# Reading mutations in a minibinder for an archaeal ACT domain protein

The surface this minibinder covers on its target, an ACT domain protein from Archaea, takes in the edge of a β-sheet and the helix beside it. All structures and binding effects described here come from computation rather than measurement.

Target sequence: MAKESIAKQVSALLDTDYYTKRALLMGIANASAVAQMLRREHMPRASFVAIKAAVNRYVEAQEDYEASPDLRNVLSKTKTSITSGVSVIHISPRFRHLLKLGPIYEEASEFAVINSENAITVMVDDELADDVLKLIGKANVMSIERDNSVVLLKSPSKIETTPGFVAFVSDLLARYGINMREYYSCYTDTIFVLSKRDAVRAYEIFESLS

Starting binder sequence: SSFFTLFFRKKSKNKMTKEIFKELMKLLLELYEAVKNGDDKSKKAKKLRKKIQEFLKKHNIDGIKLFFS

Here is the predicted structure of the unmutated complex.
Amino acid sequence: MAKESIAKQVSALLDTDYYTKRALLMGIANASAVAQMLRREHMPRASFVAIKAAVNRYVEAQEDYEASPDLRNVLSKTKTSITSGVSVIHISPRFRHLLKLGPIYEEASEFAVINSENAITVMVDDELADDVLKLIGKANVMSIERDNSVVLLKSPSKIETTPGFVAFVSDLLARYGINMREYYSCYTDTIFVLSKRDAVRAYEIFESLS
Amino acid sequence: SSFFTLFFRKKSKNKMTKEIFKELMKLLLELYEAVKNGDDKSKKAKKLRKKIQEFLKKHNIDGIKLFFS
């Protein structure tokens, strides 16, 4: 019986391993580490060098196939904005007085609350951060990071049924060496919290897509 | 894990008053507590989800994401 080539075996394995495939295409995973894992777990008789070469070729071939027509359409209709001077405050998940943030919400230009099991996160203008801290109380504050910038991608409703949007835009940031401090998704909005320098770079990159 | 996100910018034509914000936050916290400690398909959770959806529509609010597991 004819054996499948190493390249075909690697492609089949990566096509069925969504998280490893994503990590490779986003530039997060090391191709050598993935090749070692594939060799150890699936292809113990194949050479490491051959598996690694196949992994690298897989990544190169996939870049064109990740931008479906639907994805390209959503990207072209996505509007990008940038705002500076934003604070991110992480609060004890046991804090119960979020209703007191009403005056802060009313005054703010940028405002978000993310309520989760492990933390409550408040995003707000730098100018209002101290008012939030006063309302929250220092004992409830887990961390504060000031002087962030926000890059907002406002997309058409089609994004909700279009696979790969977040992966694509995150991959672009990774390829340009841009560190995401925070990431949020809210309805059709994608929100990146970045340094001022990186936010300008991200804005220019994303504007080139529409 | 269960969470909600409320995101807002000042220039939204449909910006909530602080009274509407407080009522929305109350409803979101009630739903979170009901789902976190119990079945997300309970009659209480379903009633709260419907009430929140009607509230968002009534006040034209579009800056919220809910995720419950």

In the starting model, the binder's first strand pairs with target F111, V113 and N115, while its first helix lies against target L98, G102 and Y105. Each variant is built on, and compared with, the best design so far, called the working design. All mutations are in the binder.

## F3Y/R9W/L29F

If F3Y/R9W/L29F were made, would binding suffer? Yes, it is predicted to, and the starting design stays.

In the first strand, F3 rests against target S116, and R9 forms a salt bridge with target E110 and hydrogen bonds with S81 and T83. Helix residue L29 touches target L98. Tryptophan cannot keep the salt bridge, but the variant has no reliable bound model, and any of the mutations could be responsible.

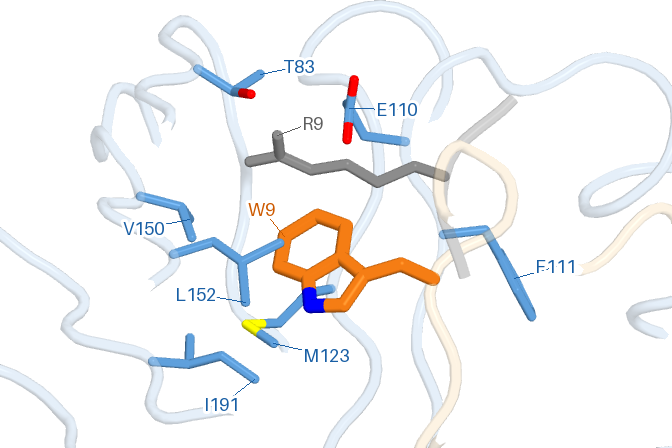
R9W near target T83, E110 and L152, with the old side chain gray, the new one orange and target residues blue. The close-ups each come from a single predicted structure, whose polar contacts are dashed; the text goes by what most predictions agree on, which may be fewer bonds.

## L6F

Would L6F outcompete the working design? Yes, by a wide predicted margin, and it becomes the working design.

L6 makes a backbone hydrogen bond with target V113. F6 bonds to the backbone of N115 instead and lays its ring against V113 and N115. The binder shifts along the target strand: F4 loses N115, T5 moves from I114 to N115 and S116, and F7 reaches I114. The gain may come from both the larger hydrophobic side chain and the new strand alignment.

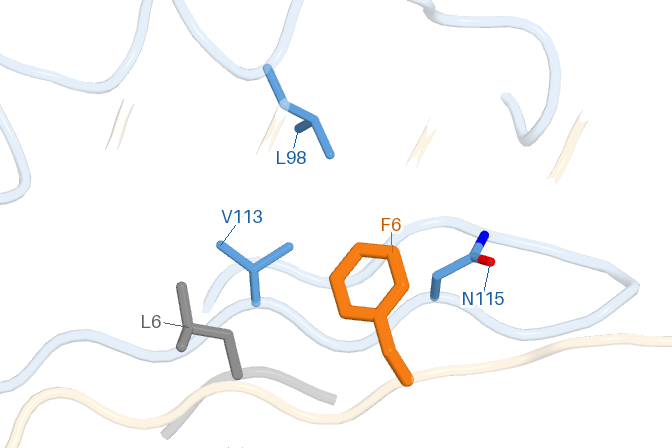
L6F near target L98, V113 and N115, with the old binder laid onto the new pose.

## K65Q

Can I order K65Q without worrying about losing binding? No, predicted binding drops sharply, so K65 stays.

K65, in the second strand, lies against target C186. Glutamine trades that contact for a hydrogen bond to the backbone of target Y187, and binder K36 moves away from the like-charged target R96. These small changes do not explain so large a loss.

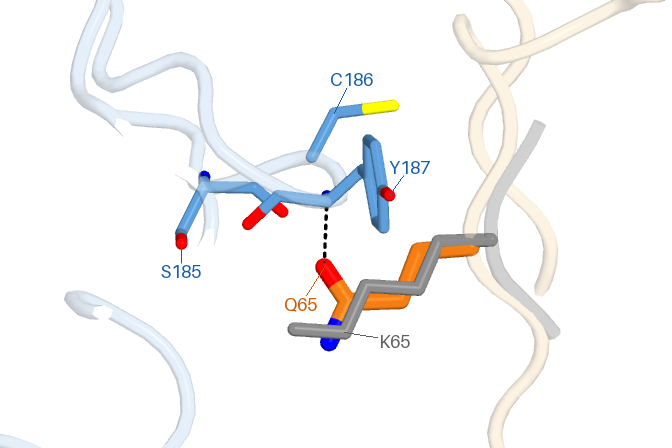
K65Q beside target S185, C186 and Y187.

## T5D

If T5D were made, would binding suffer? Yes, the predicted loss is large, and T5 is kept.

T5 sits in the pairing strand against target N115 and S116. With aspartate, no dependable complex emerges. Threonine's branched side chain suits a β-strand, whereas aspartate is a poor strand former and brings negative charge near target E117. Either effect could unsettle the pairing.

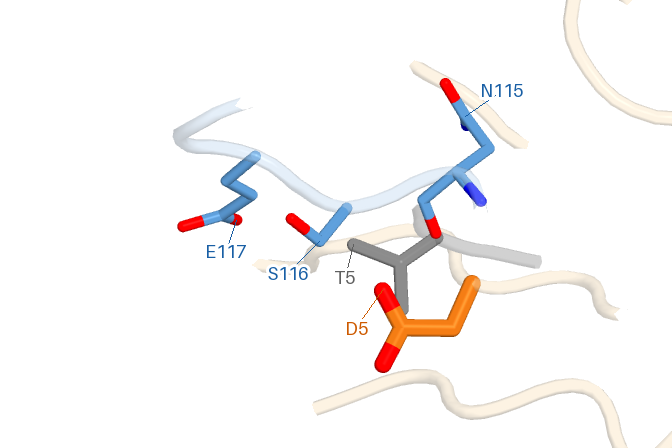
T5D near target N115, S116 and E117.

## F3H/T17N/I64L

Would F3H/T17N/I64L outcompete the working design? Yes, the prediction favors it, and all three mutations are carried forward.

F3 leans on target E117; histidine keeps that contact and adds a hydrogen bond, as a polar ring can with a carboxylate. Loop residue 17 only grazes the target before and after, and second-strand residue 64 loses its faint contact with target C186. Elsewhere, binder F6 gains target F95, while binder K18 exchanges its salt bridge with target E106 for a backbone hydrogen bond. H3 is a plausible contributor, but its effect is not isolated.

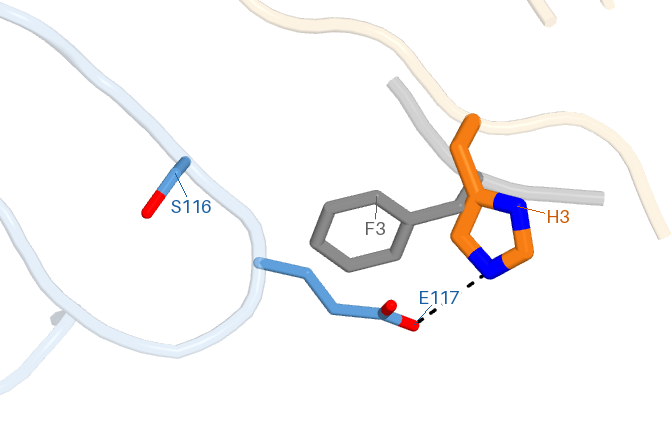
F3H beside target S116 and E117.

## K10F/M16F/K26Y

Can I order K10F/M16F/K26Y without worrying about losing binding? No, binding is expected to fall steeply, and the variant is dropped.

Loop residue K10 lies across target Y105 and F111 and donates hydrogen bonds to the backbone of Y105, E106 and A108. M16, also in the loop, touches Y105, while helix residue K26 merely brushes target L99. The variant cannot be placed with confidence. Phenylalanine cannot replace lysine's side-chain hydrogen bonds, which makes K10F a suspect, though the other mutations may share the blame.

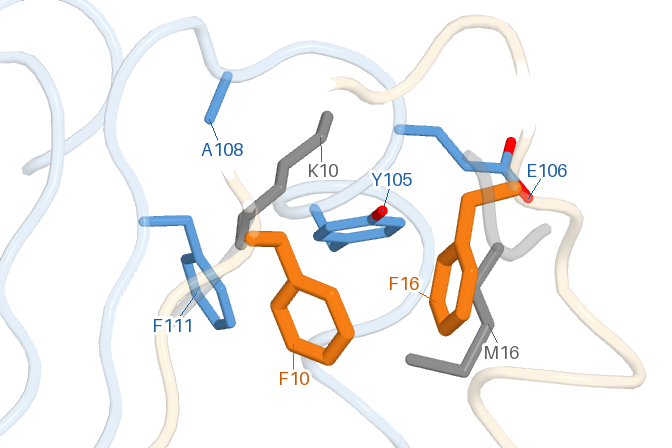
K10F and M16F near target Y105, E106, A108 and F111.

## F8L/K18A/F21Y

If F8L/K18A/F21Y were made, would binding suffer? No, it is predicted to hold steady, and the working design is unchanged.

L8 keeps the strand's backbone bond to target V113 and touches that residue, but loses F8's contacts with Y105 and F111. In the helix, A18 still meets target G102 and P103 and keeps its backbone bond to E106. Y21 retains F21's contacts with target L101, G102, Y105 and F111, adding a hydrogen bond to the backbone of L98. Small gains and losses may cancel.

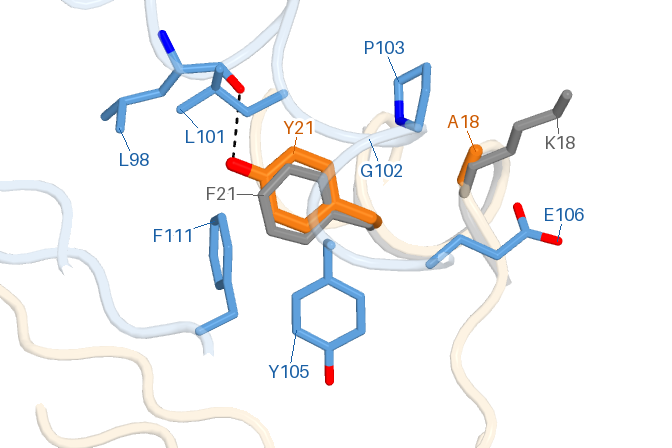
F21Y and K18A among target L98, L101, G102, P103, Y105, E106 and F111.

## K22E/E30K/K65E

Would K22E/E30K/K65E outcompete the working design? Plausibly not; they look evenly matched in the prediction, so nothing is adopted.

Helix residue 22 goes from skimming target L99 to resting on G102, and residue 30 has no lasting target contact either way. E65 holds target C186 and Y187 more loosely than K65 does. None of the original side chains forms a salt bridge with the target, which may be why these charge reversals are tolerated.

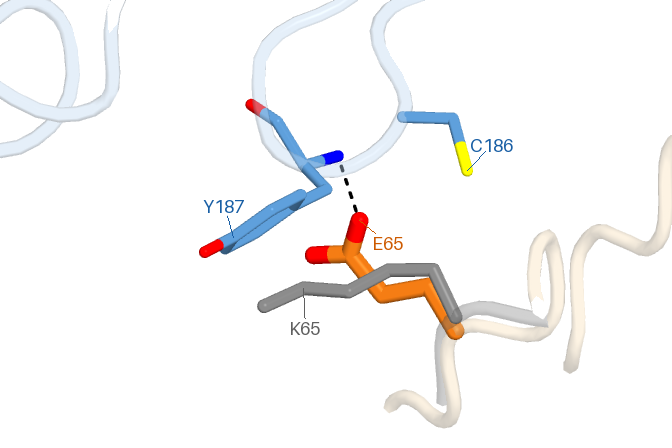
K65E beside target C186 and Y187.

## M25Y

Can I order M25Y without worrying about losing binding? No, computed binding is much weaker, so M25 remains.

M25 extends from the binder's helix to target L98. The tyrosine variant yields no trustworthy pose. Flexible methionine can mold itself to a hydrophobic neighbor, while a rigid ring with a polar tip probably fits this space poorly.

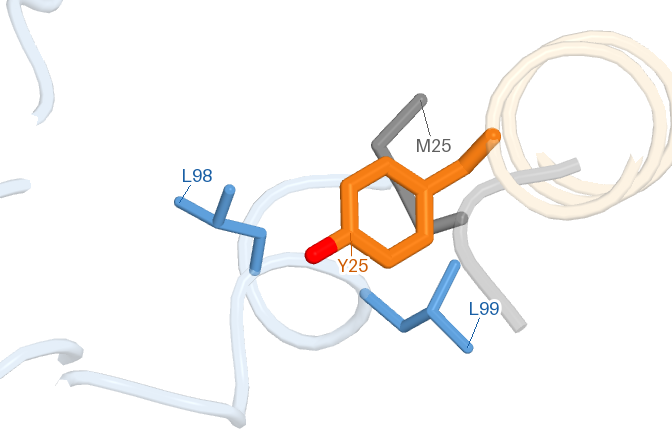
M25Y near target L98 and L99.

## L28E

If L28E were made, would binding suffer? Yes, severely according to the prediction, and L28 is retained.

L28, about a helical turn beyond M25, sits against target F95. With glutamate, the binder finds no convincing placement. Burying a charge against an aromatic ring is costly, and the mutation may also disturb the binder's own fold.

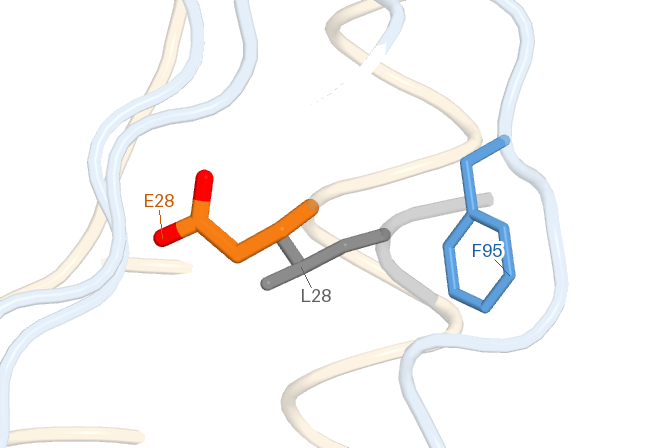
L28E beside target F95.

## F6E/F7E/F21Y

Would F6E/F7E/F21Y outcompete the working design? No, it is predicted to lose heavily and is set aside.

F6 touches target F95, L98, V113 and N115. F7, on the strand's other face, meets target I114, C186 and I191, and F21 lies against the target helix and F111. The variant's pose is unreliable. Since F21Y was tolerated in another combination, the likelier cause is putting glutamates into these hydrophobic patches, though their separate effects are unknown.

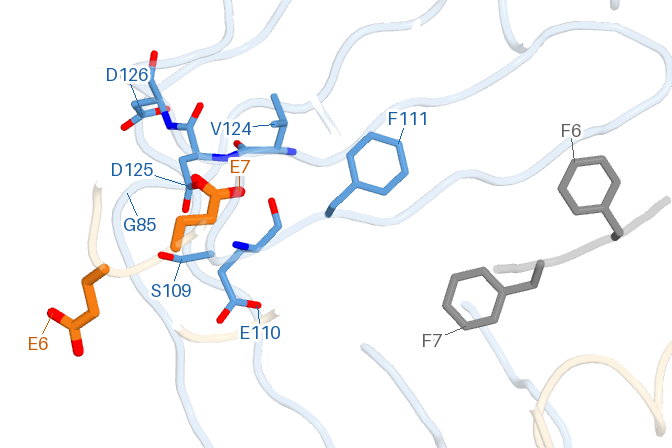
F7E and F6E, with the variant laid onto the earlier design's pose and target G85, S109, E110, F111, V124, D125 and D126 drawn.

## F7I

Can I order F7I without worrying about losing binding? Yes, modelled binding holds steady, though without a gain F7 stays.

Isoleucine keeps target I114, gives up C186 and I191, and picks up Y184. It is hydrophobic and well suited to strands, so this position appears to need a nonpolar side chain more than an aromatic ring.

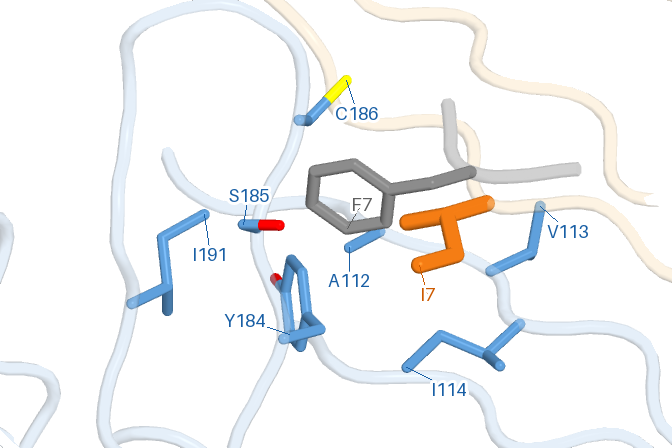
F7I near target I114, Y184, C186 and I191.

## K65A

If K65A were made, would binding suffer? No, little change is predicted, and the working design stands.

Alanine still touches target C186 but no longer reaches Y187. Lysine's length and charge therefore seem to contribute little in this design.

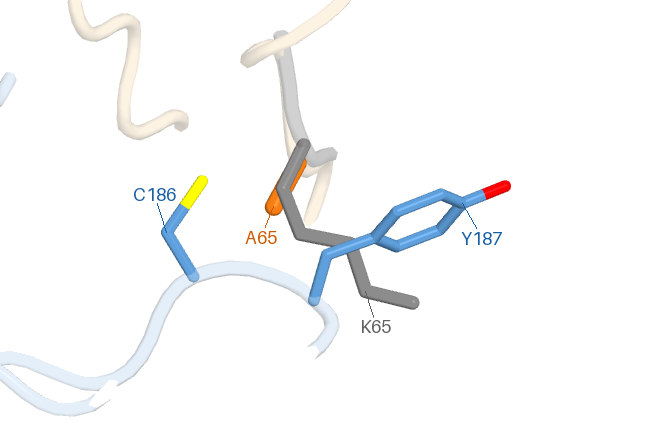
K65A beside target C186 and Y187.

## K65R

Would K65R outcompete the working design? Plausibly not; the two are predicted to be about level, and lysine stays.

Arginine preserves the contacts with target C186 and Y187 and adds a hydrogen bond to the backbone of Y187. That bond may do little more than replace one with water.

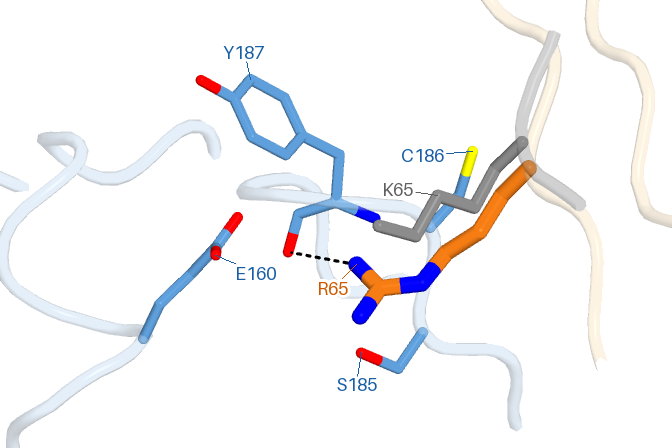
K65R near target E160, S185, C186 and Y187.

## R9L/K26R/K65Q

Can I order R9L/K26R/K65Q without worrying about losing binding? Yes, binding is expected to stay about the same, so the working design is kept.

In the shifted pose, R9 touches target A112 and no longer has its original salt bridge; L9 meets target I191 instead. Residue 26 still only skims target L99. Q65 bonds to the backbone of target Y187 while keeping C186, and binder K10 loses its bond to target E106. K65Q alone fared badly in an earlier background, so its effect apparently depends on the surrounding sequence.

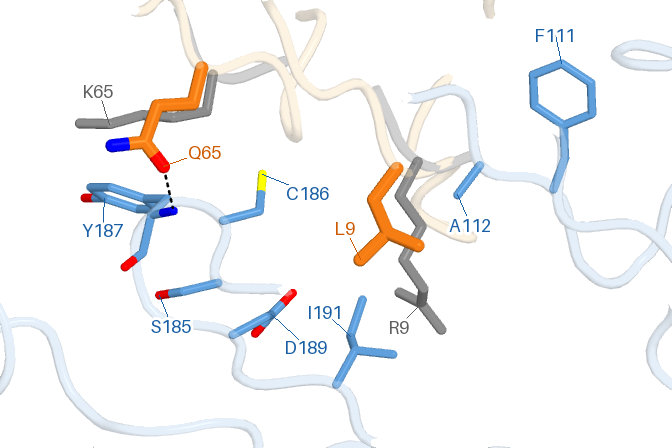
R9L and K65Q near target A112, C186, Y187 and I191.

## The best design

The best design is F3H/L6F/T17N/I64L. It is predicted to bind far better than the start, with a confidently modelled interface.

Its sequence is: SSHFTFFFRKKSKNKMNKEIFKELMKLLLELYEAVKNGDDKSKKAKKLRKKIQEFLKKHNIDGLKLFFS

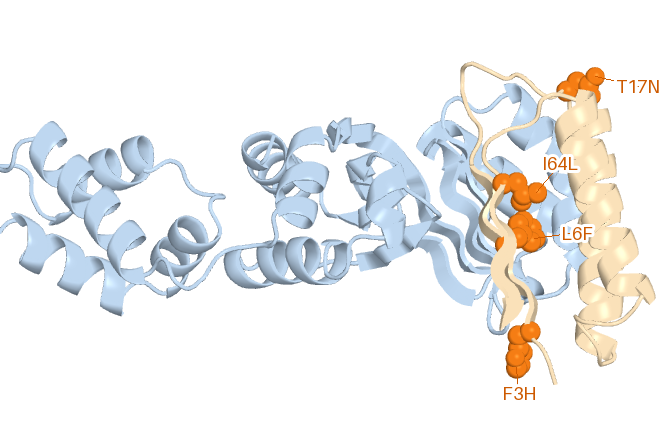
The final complex, with the target pale blue, the binder pale orange and side chains that differ from the start as orange spheres.

## What this target wants from a binder

The predictions favor a strand paired with target F111, V113 and N115, with hydrophobic side chains on both faces. Phenylalanine at binder position 6 brings the largest gain, and phenylalanine or isoleucine at 7 covers target I114. Threonine suits position 5, and histidine at 3 offers a hydrogen bond to target E117. Binder K10 is worth keeping for its bonds to the backbone around target Y105.

Against the target helix, the models favor an aromatic ring at binder position 21, flexible methionine at 25 beside target L98, and leucine at 28 beside target F95. Binder positions 22, 30 and 65 appear more forgiving, although glutamine at 65 is risky in some backgrounds. The changes to avoid are acidic side chains at 5 and 28 or at 6 and 7 together, tyrosine at 25, and aromatic rings introduced together at 10, 16 and 26.